Shaping a nanobody against a TIGR04255 family protein

The target is a TIGR04255 family protein from Streptomycetaceae. Its binding site spans a set of strands and their neighboring loops, mixing nonpolar, polar and charged side chains.

Target sequence: MSWLTDEPRDRRLRNPPLALVVCQVRHETEYAASEASRALRIKEALGWPTELSESVTQGVNVALGQGFGMTTSQAPAVRGWQLRSPDSGWIVNIQPDHFAIETTLYAGWVSFRQRLEALIRAIGEQISPTLRHRVGLRFVNQITHPDVVNPQDWEAYIGKDIYQSSLYSGLGDTLRAAMQVIEVAAPEGNTIVVRHGFKYPSHGSEMTYVLDSDCSQVGSREFNVASLLGNVDSLHKLSLRAFEMGTTLELRKHLGEEGE

Starting nanobody: QVQLVESGGGLVQAGGSLRLSCAASGYKGRIYVMGWFRQAPGKEREGVAAMLFIELLELYADSVKGRFTISRDKGKNTVYLQMDSLKPEDTATYYCAATSSATAAGYNAQWGQGTQVTVSS

Backbone model:
């Protein structure tokens, strides 16, 4: 509870454990997003190299549900577009009812936000949504540490507000996985869903702790560039609070946190 | 493009087991999700199980939970579907799919040719 309002330290890590960062914005359906010419103009406006390809819904979608559930849905085939950087580290998806930017090469908020802002402005100009229905910002960390060989060892590295020491200490090496979902109502009408836990690896792998923060605001609001970016900044601050709550100082030192 | 090759289908009596495999090759960048779908004659293709490589999660359709297990080989882009306690309603063509996008809705999946599973009563 108290961590939801902490001022994030937001110090740079030399070895960040981020595997994925995603921002998605849902809006009312705008079929202008299916037009190749609009996608090309968005591509040109981004200001960094991408390869454009057509993306068609396959009629079947799989999604990670609120918990750890799998949902499958049928949808009419609709044409959208994907922009992919040459190194495949950045992807933009453009669909009639949403757009998203994702990266496996996150280099800090300033650079991510600059790309996101360029995308939001290009969408506003080329697709012109009037309403947004959901804004989501998700950070997925995959954490390893060479000194973690048993589940109890995570106590030194995972924040005590989410580490379940009593569950792990009694089971030793018989514990193969422990995953938890925490859904929290946050200030300003935001929600954060934290999915976290570890899996005992199969043959030969390091034990990995996942810390997946999915921050969102749901509700129809005017599609306005400045307002949308302000909302995204709030979601980013919330994600930083979750990371700093979910990790110990000892882990962050191992990850190369700078300063003191 | 990702090229997917399924194997392991066949005919089995109810209560029996089969193990499907899917090997992915030729990918550009990272594969984020690999999964199994099935389609029975006259029905829509439905999700069976998925492995989320970034989240390190396995997901299952309710109809197969407890009977089917998805797994992978580390170091290879190969996933397996162990199908135990098979029922006649599991009869379908089983397809492997992979995607290199983390967002699920409207993703651009690559599909295999499919392998037939037939469960006799």
């Amino acid at each position: 509870m108290s961590w939801l309002t902490d001022e994030p330290r937001d110090r740079r890590l030399r070895n960040p454990p981020l595997a994925l960062v995603v921002c998605q914005v849902r809006h009312e359906t705008e079929y202008a997003a299916s037009e190749a010419s609009r996608a090309l103009r968005i591509k040109e406006a981004l200001g960094w190299p991408t390869e454009l390809s057509e993306s068609v819904t396959q009629g079947v979608n799989v999604a990670l549900g609120q918990g750890f559930g799998m949902t499958t849905s049928q949808a009419p085939a609709v044409r959208g577009w994907q922009l992919r950087s040459p190194d495949s580290g950045w992807i933009v998806n453009i669909q009639p009812d949403h757009f998203a930017i994702e990266t496996t090469l996150y280099a800090g908020w300033v650079s991510f936000r600059q790309r996101l802002e360029a995308l939001i402005r290009a969408i506003g100009e080329q697709i012109s949504p009037t309403l947004r229905h959901r804004v989501g910002l998700r950070f997925v960390n995959q954490i390893t540490h060479p000194d973690v060989v048993n589940p109890q060892d995570w106590e030194a590295y995972i924040g005590k507000d989410i580490y379940q020491s009593s569950l792990y200490s009694g089971l030793g090496d018989t514990l193969r996985a422990a995953m938890q979902v925490i859904e929290v109502a946050a200030p300003e009408g935001n929600t954060i869903v934290v999915r976290h836990g570890f899996k005992y690896p199969s043959h030969g792998s390091e034990m990995t702790y996942v810390l997946d923060s999915d921050c969102s605001q749901v509700g129809s609001r005017e599609f306005n560039v400045a307002s949308l970016l302000g909302n995204v900044d709030s979601l980013h601050k919330l994600s930083l609070r979750a990371f700093e709550m979910g990790t110990t100082l000892e882990l962050r030192k191992h990850l190369g946190e700078e300063g003191e | 493009q990702v090229q997917l090759v399924e194997s392991g289908g066949g005919l089995v009596q109810a209560g029996g087991s089969l193990r499907l495999s899917c090997a992915a090759s030729g990918y550009k960048g990272r594969i984020y999700v690999m999964g199994w779908f099935r389609q029975a004659p006259g029905k829509e293709r439905e999700g069976v199980a998925a492995m989320l490589f970034i989240e390190l999660l396995e997901l299952y359709a309710d109809s197969v939970k407890g009977r089917f297990t998805i797994s992978r080989d580390k170091g290879k882009n190969t996933v397996y579907l162990q199908m135990d306690s098979l029922k006649p309603e599991d009869t379908a063509t089983y397809y492997c799919a992979a995607t290199s996008s983390a967002t699920a809705a409207g993703y651009n999946a690559q599909w295999g040719q499919g392998t037939q599973v037939t469960v006799s009563s």

Every structure and reported effect rests on computational prediction, not measurement. Numbering runs sequentially along each chain, without an antibody scheme, and residues are the nanobody's unless assigned to the target. Each step mutates the incumbent, the best design so far.

Problem: What happens on mutating Ala105 to Pro and Ala109 to Leu, both in CDR3?

Solution: Predicted binding is essentially unchanged, so the starting design stays. Position 105 trades a faint contact with target Asn61 for one with target Val62, and position 109 stops grazing target Gln58. Both appear peripheral.

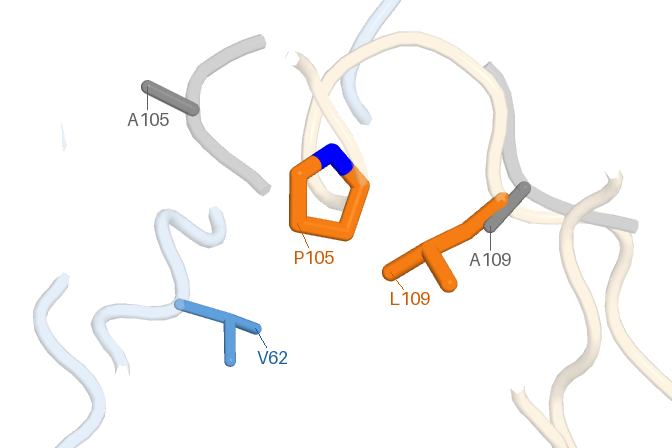
Ala105 to Pro and Ala109 to Leu are overlaid near target Val62, with old side chains gray, new ones orange and target residues blue. Here and below, any dashes link polar atoms that lie close in one sampled model; only those that persist from model to model count as bonds in the text.

Problem: How does the design fare with Val33 to Leu in CDR1 and Tyr107 to Ser in CDR3?

Solution: Predicted binding is improved, and both mutations are carried forward. Leu33 just reaches target Val62, where valine had no steady contact. Tyr107 only brushed target Val56, while Ser107 also skims target Ser55, Thr57, Asn61 and Gln95. A smaller residue may let CDR3 settle closer, but either mutation could be responsible.

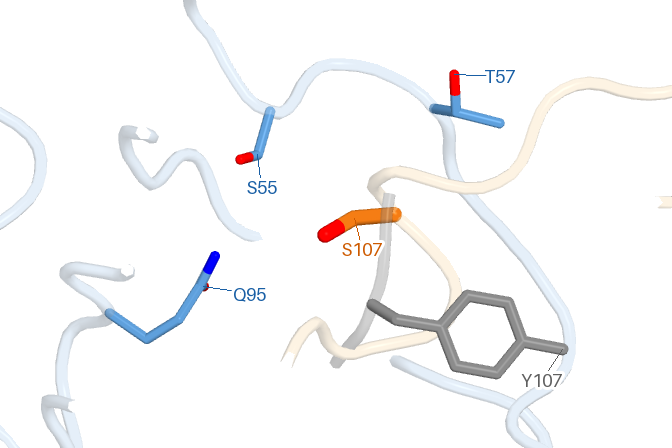
Tyr107 to Ser is overlaid beside target Ser55, Thr57 and Gln95.

Problem: What follows from Ala104 to Leu and Ala109 to Leu in CDR3?

Solution: The incumbent stays, with predicted binding about the same. Position 104 shifts its light contact from target Asn93 to target Asn61 and Val62, and Leu109 grazes target Val60. The added bulk apparently finds no pocket to fill.

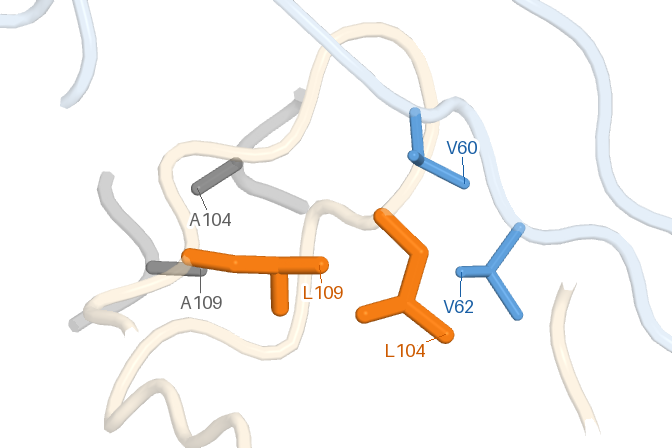
Ala104 to Leu and Ala109 to Leu are overlaid near target Val60 and Val62.

Problem: What is the effect of Thr103 to Val and Ser107 to Gly in CDR3?

Solution: Predicted binding is roughly unchanged, and neither is kept. Valine, shaped like threonine but lacking its hydroxyl, still rests against target Ala100 while losing the hydrogen bonds to target Asn93 and Glu102. Gly107 retains light contact with target Val56 and Thr57. The contacts do not explain why the lost bonds cost so little.

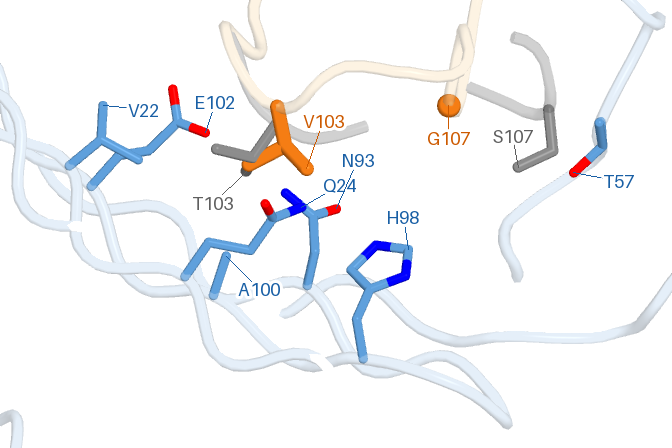
Thr103 to Val and Ser107 to Gly appear with target Thr57, Asn93, Ala100 and Glu102.

Problem: What comes of Tyr32 to Met in CDR1 with Ala102 to Asn in CDR3?

Solution: The pair reduces predicted binding and is dropped. Met32, like tyrosine, makes only glancing contacts. Asn102 adds packing against target Leu20 and Val22 and a hydrogen bond to target Arg138, but backbone bonds from Thr103 to target Glu102 and from Leu56 to target Lys199 disappear. The larger residue may displace the surrounding interface.

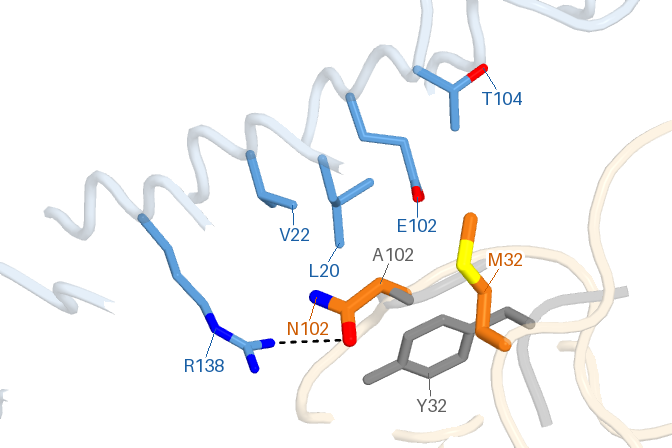
Ala102 to Asn and Tyr32 to Met appear with target Leu20, Val22, Glu102, Thr104 and Arg138.

Problem: How do Ser100 to Leu and Gly106 to Ile in CDR3 affect the design?

Solution: They improve predicted binding, and both enter the incumbent. Gly106 only skimmed a target loop, whereas Ile106 lies against its Gln58 and Val60. Leu100 gives up serine's hydrogen bond to target Arg84 for light contacts. In CDR1, Lys28 gains a backbone bond to target Ser88, and Arg30 a hydrogen bond to target Gln142. Burying more nonpolar surface plausibly helps, though neither mutation is tested alone.

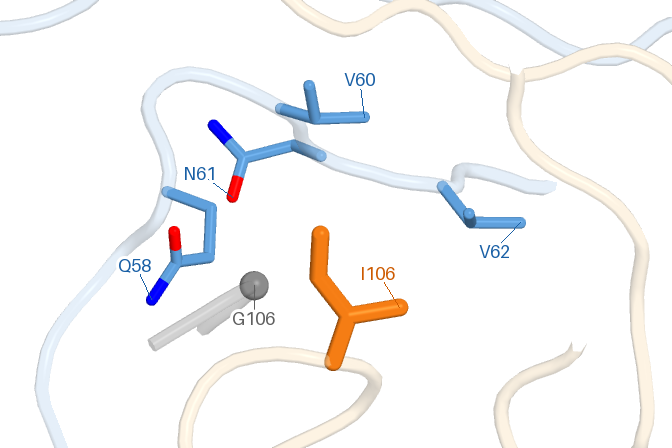
Gly106 to Ile appears with target Gln58, Val60, Asn61 and Val62.

Problem: What results from Leu57 to Glu in CDR2 with Thr103 to Val in CDR3?

Solution: Predicted binding is about level, so the incumbent stands. Glu57 abandons leucine's nonpolar contacts with target Leu64 and Phe68, and neighboring Glu58 loses its salt bridge to target Lys199. Val103 again sheds the hydroxyl's bonds but stays against target Ala100. Why these losses are tolerated is unclear.

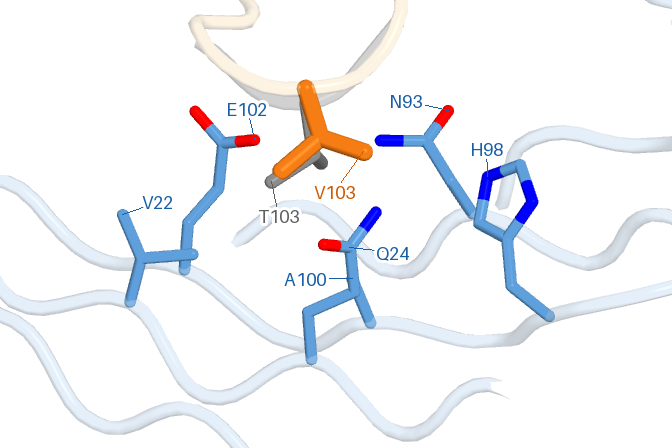
Thr103 to Val appears with target Val22, Asn93, Ala100 and Glu102.

Problem: What do Leu100 to Pro and Ile106 to Gly do in CDR3?

Solution: Predicted binding is reduced, and the incumbent remains. Pro100 presses closer to target Ile91, while Gly106 exchanges the packing against target Gln58 and Val60 for a backbone bond to target Asn61. The Lys28 and Arg30 bonds vanish too. Lost isoleucine packing, proline's constrained backbone, or both could be the cause.

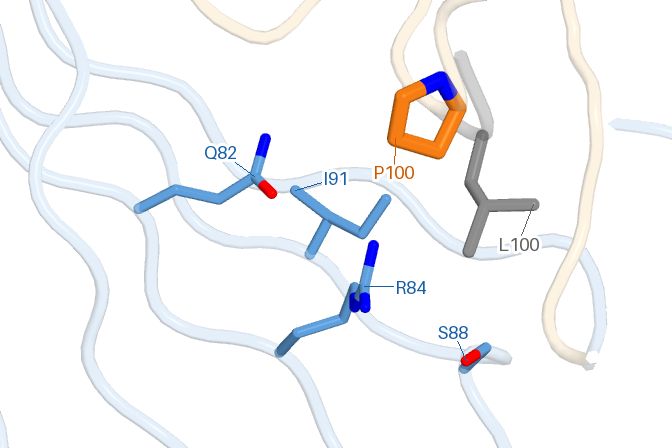
Leu100 to Pro appears with target Gln82, Arg84, Ser88 and Ile91.

Problem: How does the design respond to Glu55 to Tyr in CDR2 and Ser107 to Phe in CDR3?

Solution: Both are discarded, as predicted binding is reduced. Tyr55 meets target Leu64, Phe68, Met179 and Val210 and hydrogen bonds to target Asp212, but forfeits glutamate's salt bridge to target Arg138. Phe107 loses the backbone bond that Ser107 now makes with target Val56. The new packing seemingly cannot repay these polar losses.

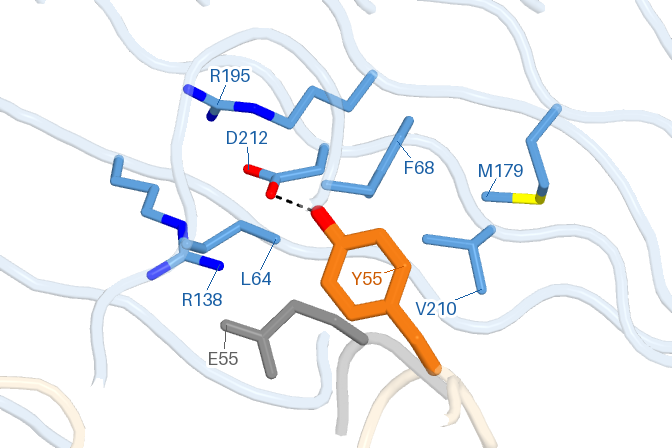
Glu55 to Tyr appears with target Leu64, Phe68, Arg138, Met179, Val210 and Asp212.

Problem: What happens with Gly29 to Lys in CDR1 and Ser101 to Leu in CDR3?

Solution: Predicted binding is greatly reduced, and neither is retained. Ser101 hydrogen bonds to target Asn93 and Glu102; leucine cannot, and only lies against target Gln82, Ile91 and Asn93. Lys29 contacts target Asp87 and Ser88 more fully than glycine did, yet its neighbors Lys28 and Arg30 lose their bonds. Both loops may be disturbed.

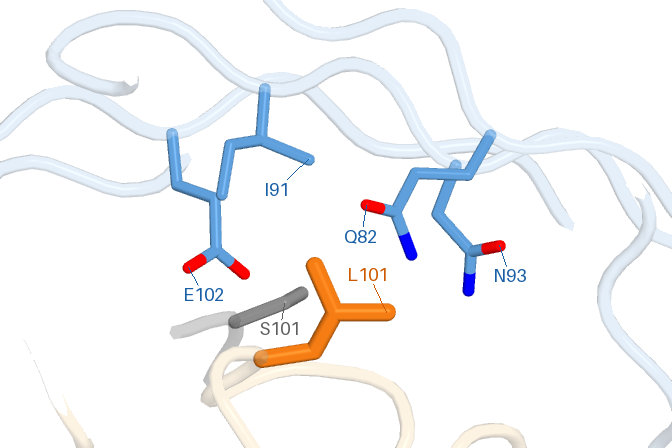
Ser101 to Leu appears with target Gln82, Ile91, Asn93 and Glu102.

Problem: What is the outcome of Leu52 to Asn in CDR2 and Thr103 to Ile in CDR3?

Solution: This step reduces predicted binding, leaving the incumbent in place. Polar Asn52 loses leucine's contact with target Leu64. Ile103 meets target Val22, Asn93 and Ala100 without any of threonine's hydrogen bonds. Since valine is tolerated here, isoleucine's extra bulk or the loss of Leu52 is a likelier cause than the missing hydroxyl.

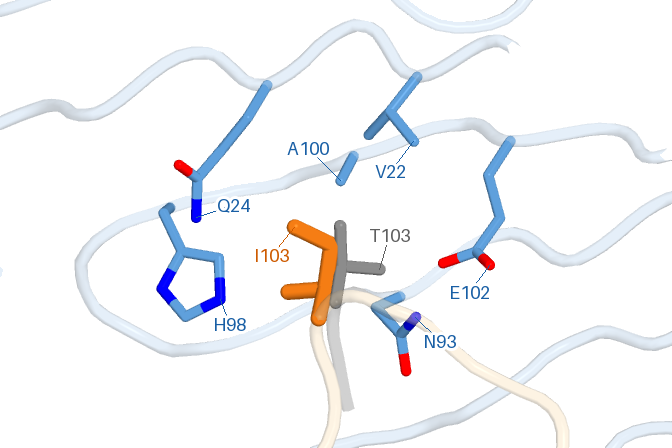
Thr103 to Ile appears with target Val22, Asn93, Ala100 and Glu102.

Problem: Where do Arg30 to Thr in CDR1 and Ser101 to Asn in CDR3 lead?

Solution: Predicted binding is reduced, so both are set aside. Thr30 loses arginine's bond to target Gln142. Asn101 stays against target Ile91 but, although polar, does not reproduce serine's bonds to target Asn93 and Glu102. Size and geometry probably matter here alongside polarity.

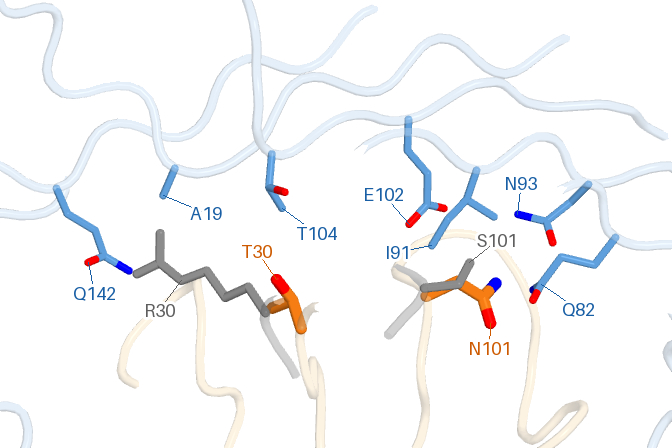
Ser101 to Asn and Arg30 to Thr appear with target Ile91, Asn93, Glu102, Thr104 and Gln142.

Problem: What about the adjacent CDR3 mutations Ser101 to Gln and Ala102 to Phe?

Solution: They sharply reduce predicted binding and are rejected. Gln101 hydrogen bonds to target Gln82 in place of target Asn93 and Glu102. Phe102 keeps the backbone bond to target Glu102 and adds contacts with target Leu20, Val22 and Arg138, while Lys28 and Arg30 lose their bonds. Two larger side chains may crowd this stretch against the target's strands.

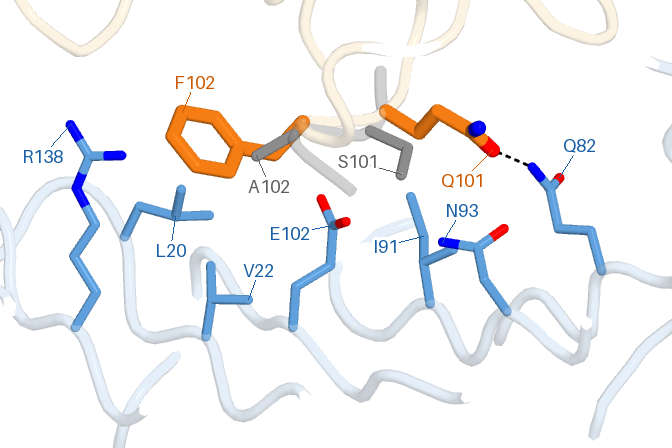
Ser101 to Gln and Ala102 to Phe appear with target Leu20, Val22, Gln82, Asn93, Glu102 and Arg138.

Problem: How do Leu100 to Pro and Ser107 to Tyr in CDR3 compare with the incumbent?

Solution: Predicted binding is reduced, and the incumbent holds. Pro100 sits against target Arg84 and Ile91, which leucine only brushed. Tyr107 leans on target Thr57 and Gln95 but loses the backbone bond to target Val56. As with the earlier proline, the Lys28 and Arg30 bonds disappear, suggesting that the loops shift.

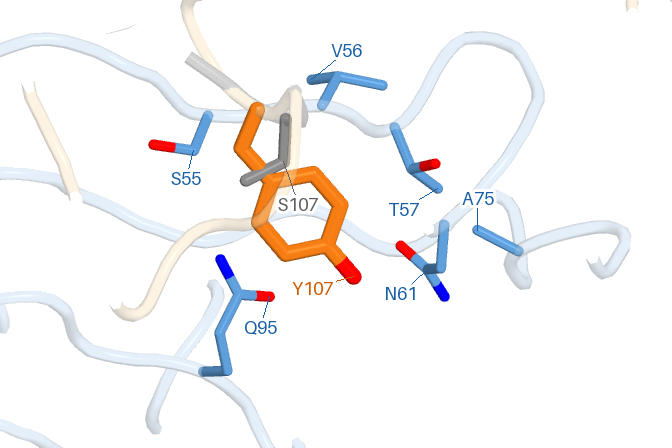
Ser107 to Tyr appears with target Ser55, Val56, Thr57 and Gln95.

The best design overall carries Val33 to Leu, Ser100 to Leu, Gly106 to Ile and Tyr107 to Ser. Its predicted binding is improved over the start, and its interface is modelled with confidence.

Final nanobody: QVQLVESGGGLVQAGGSLRLSCAASGYKGRIYLMGWFRQAPGKEREGVAAMLFIELLELYADSVKGRFTISRDKGKNTVYLQMDSLKPEDTATYYCAATLSATAAISNAQWGQGTQVTVSS

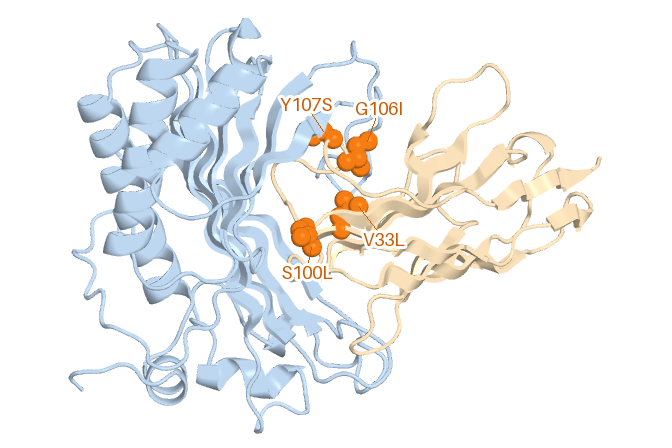
The final complex shows the target in pale blue and the nanobody in pale orange, with side chains that differ from the start as orange spheres.

Because every mutation comes with a partner, preferences at single positions are inferences. In CDR3, the predictions favor compact residues against the target's strands: Ser101 bonding to target Asn93 and Glu102, alanine at 102, and threonine or valine at 103. They also favor a small residue at 107 beside target Val56, nonpolar Ile106 and Leu33 against the target loop bearing Val60 and Val62, and leucine at 100.

In CDR2, the favored design keeps Leu52 against target Leu64 and acidic Glu55 paired with target Arg138. Ile54 and Leu56, never varied, add nonpolar packing and backbone bonds, while Arg30 in CDR1 reaches target Gln142. The predictions disfavor larger residues at 101 and 102, isoleucine at 103, proline at 100 and aromatic rings at 107, even where these make new contacts.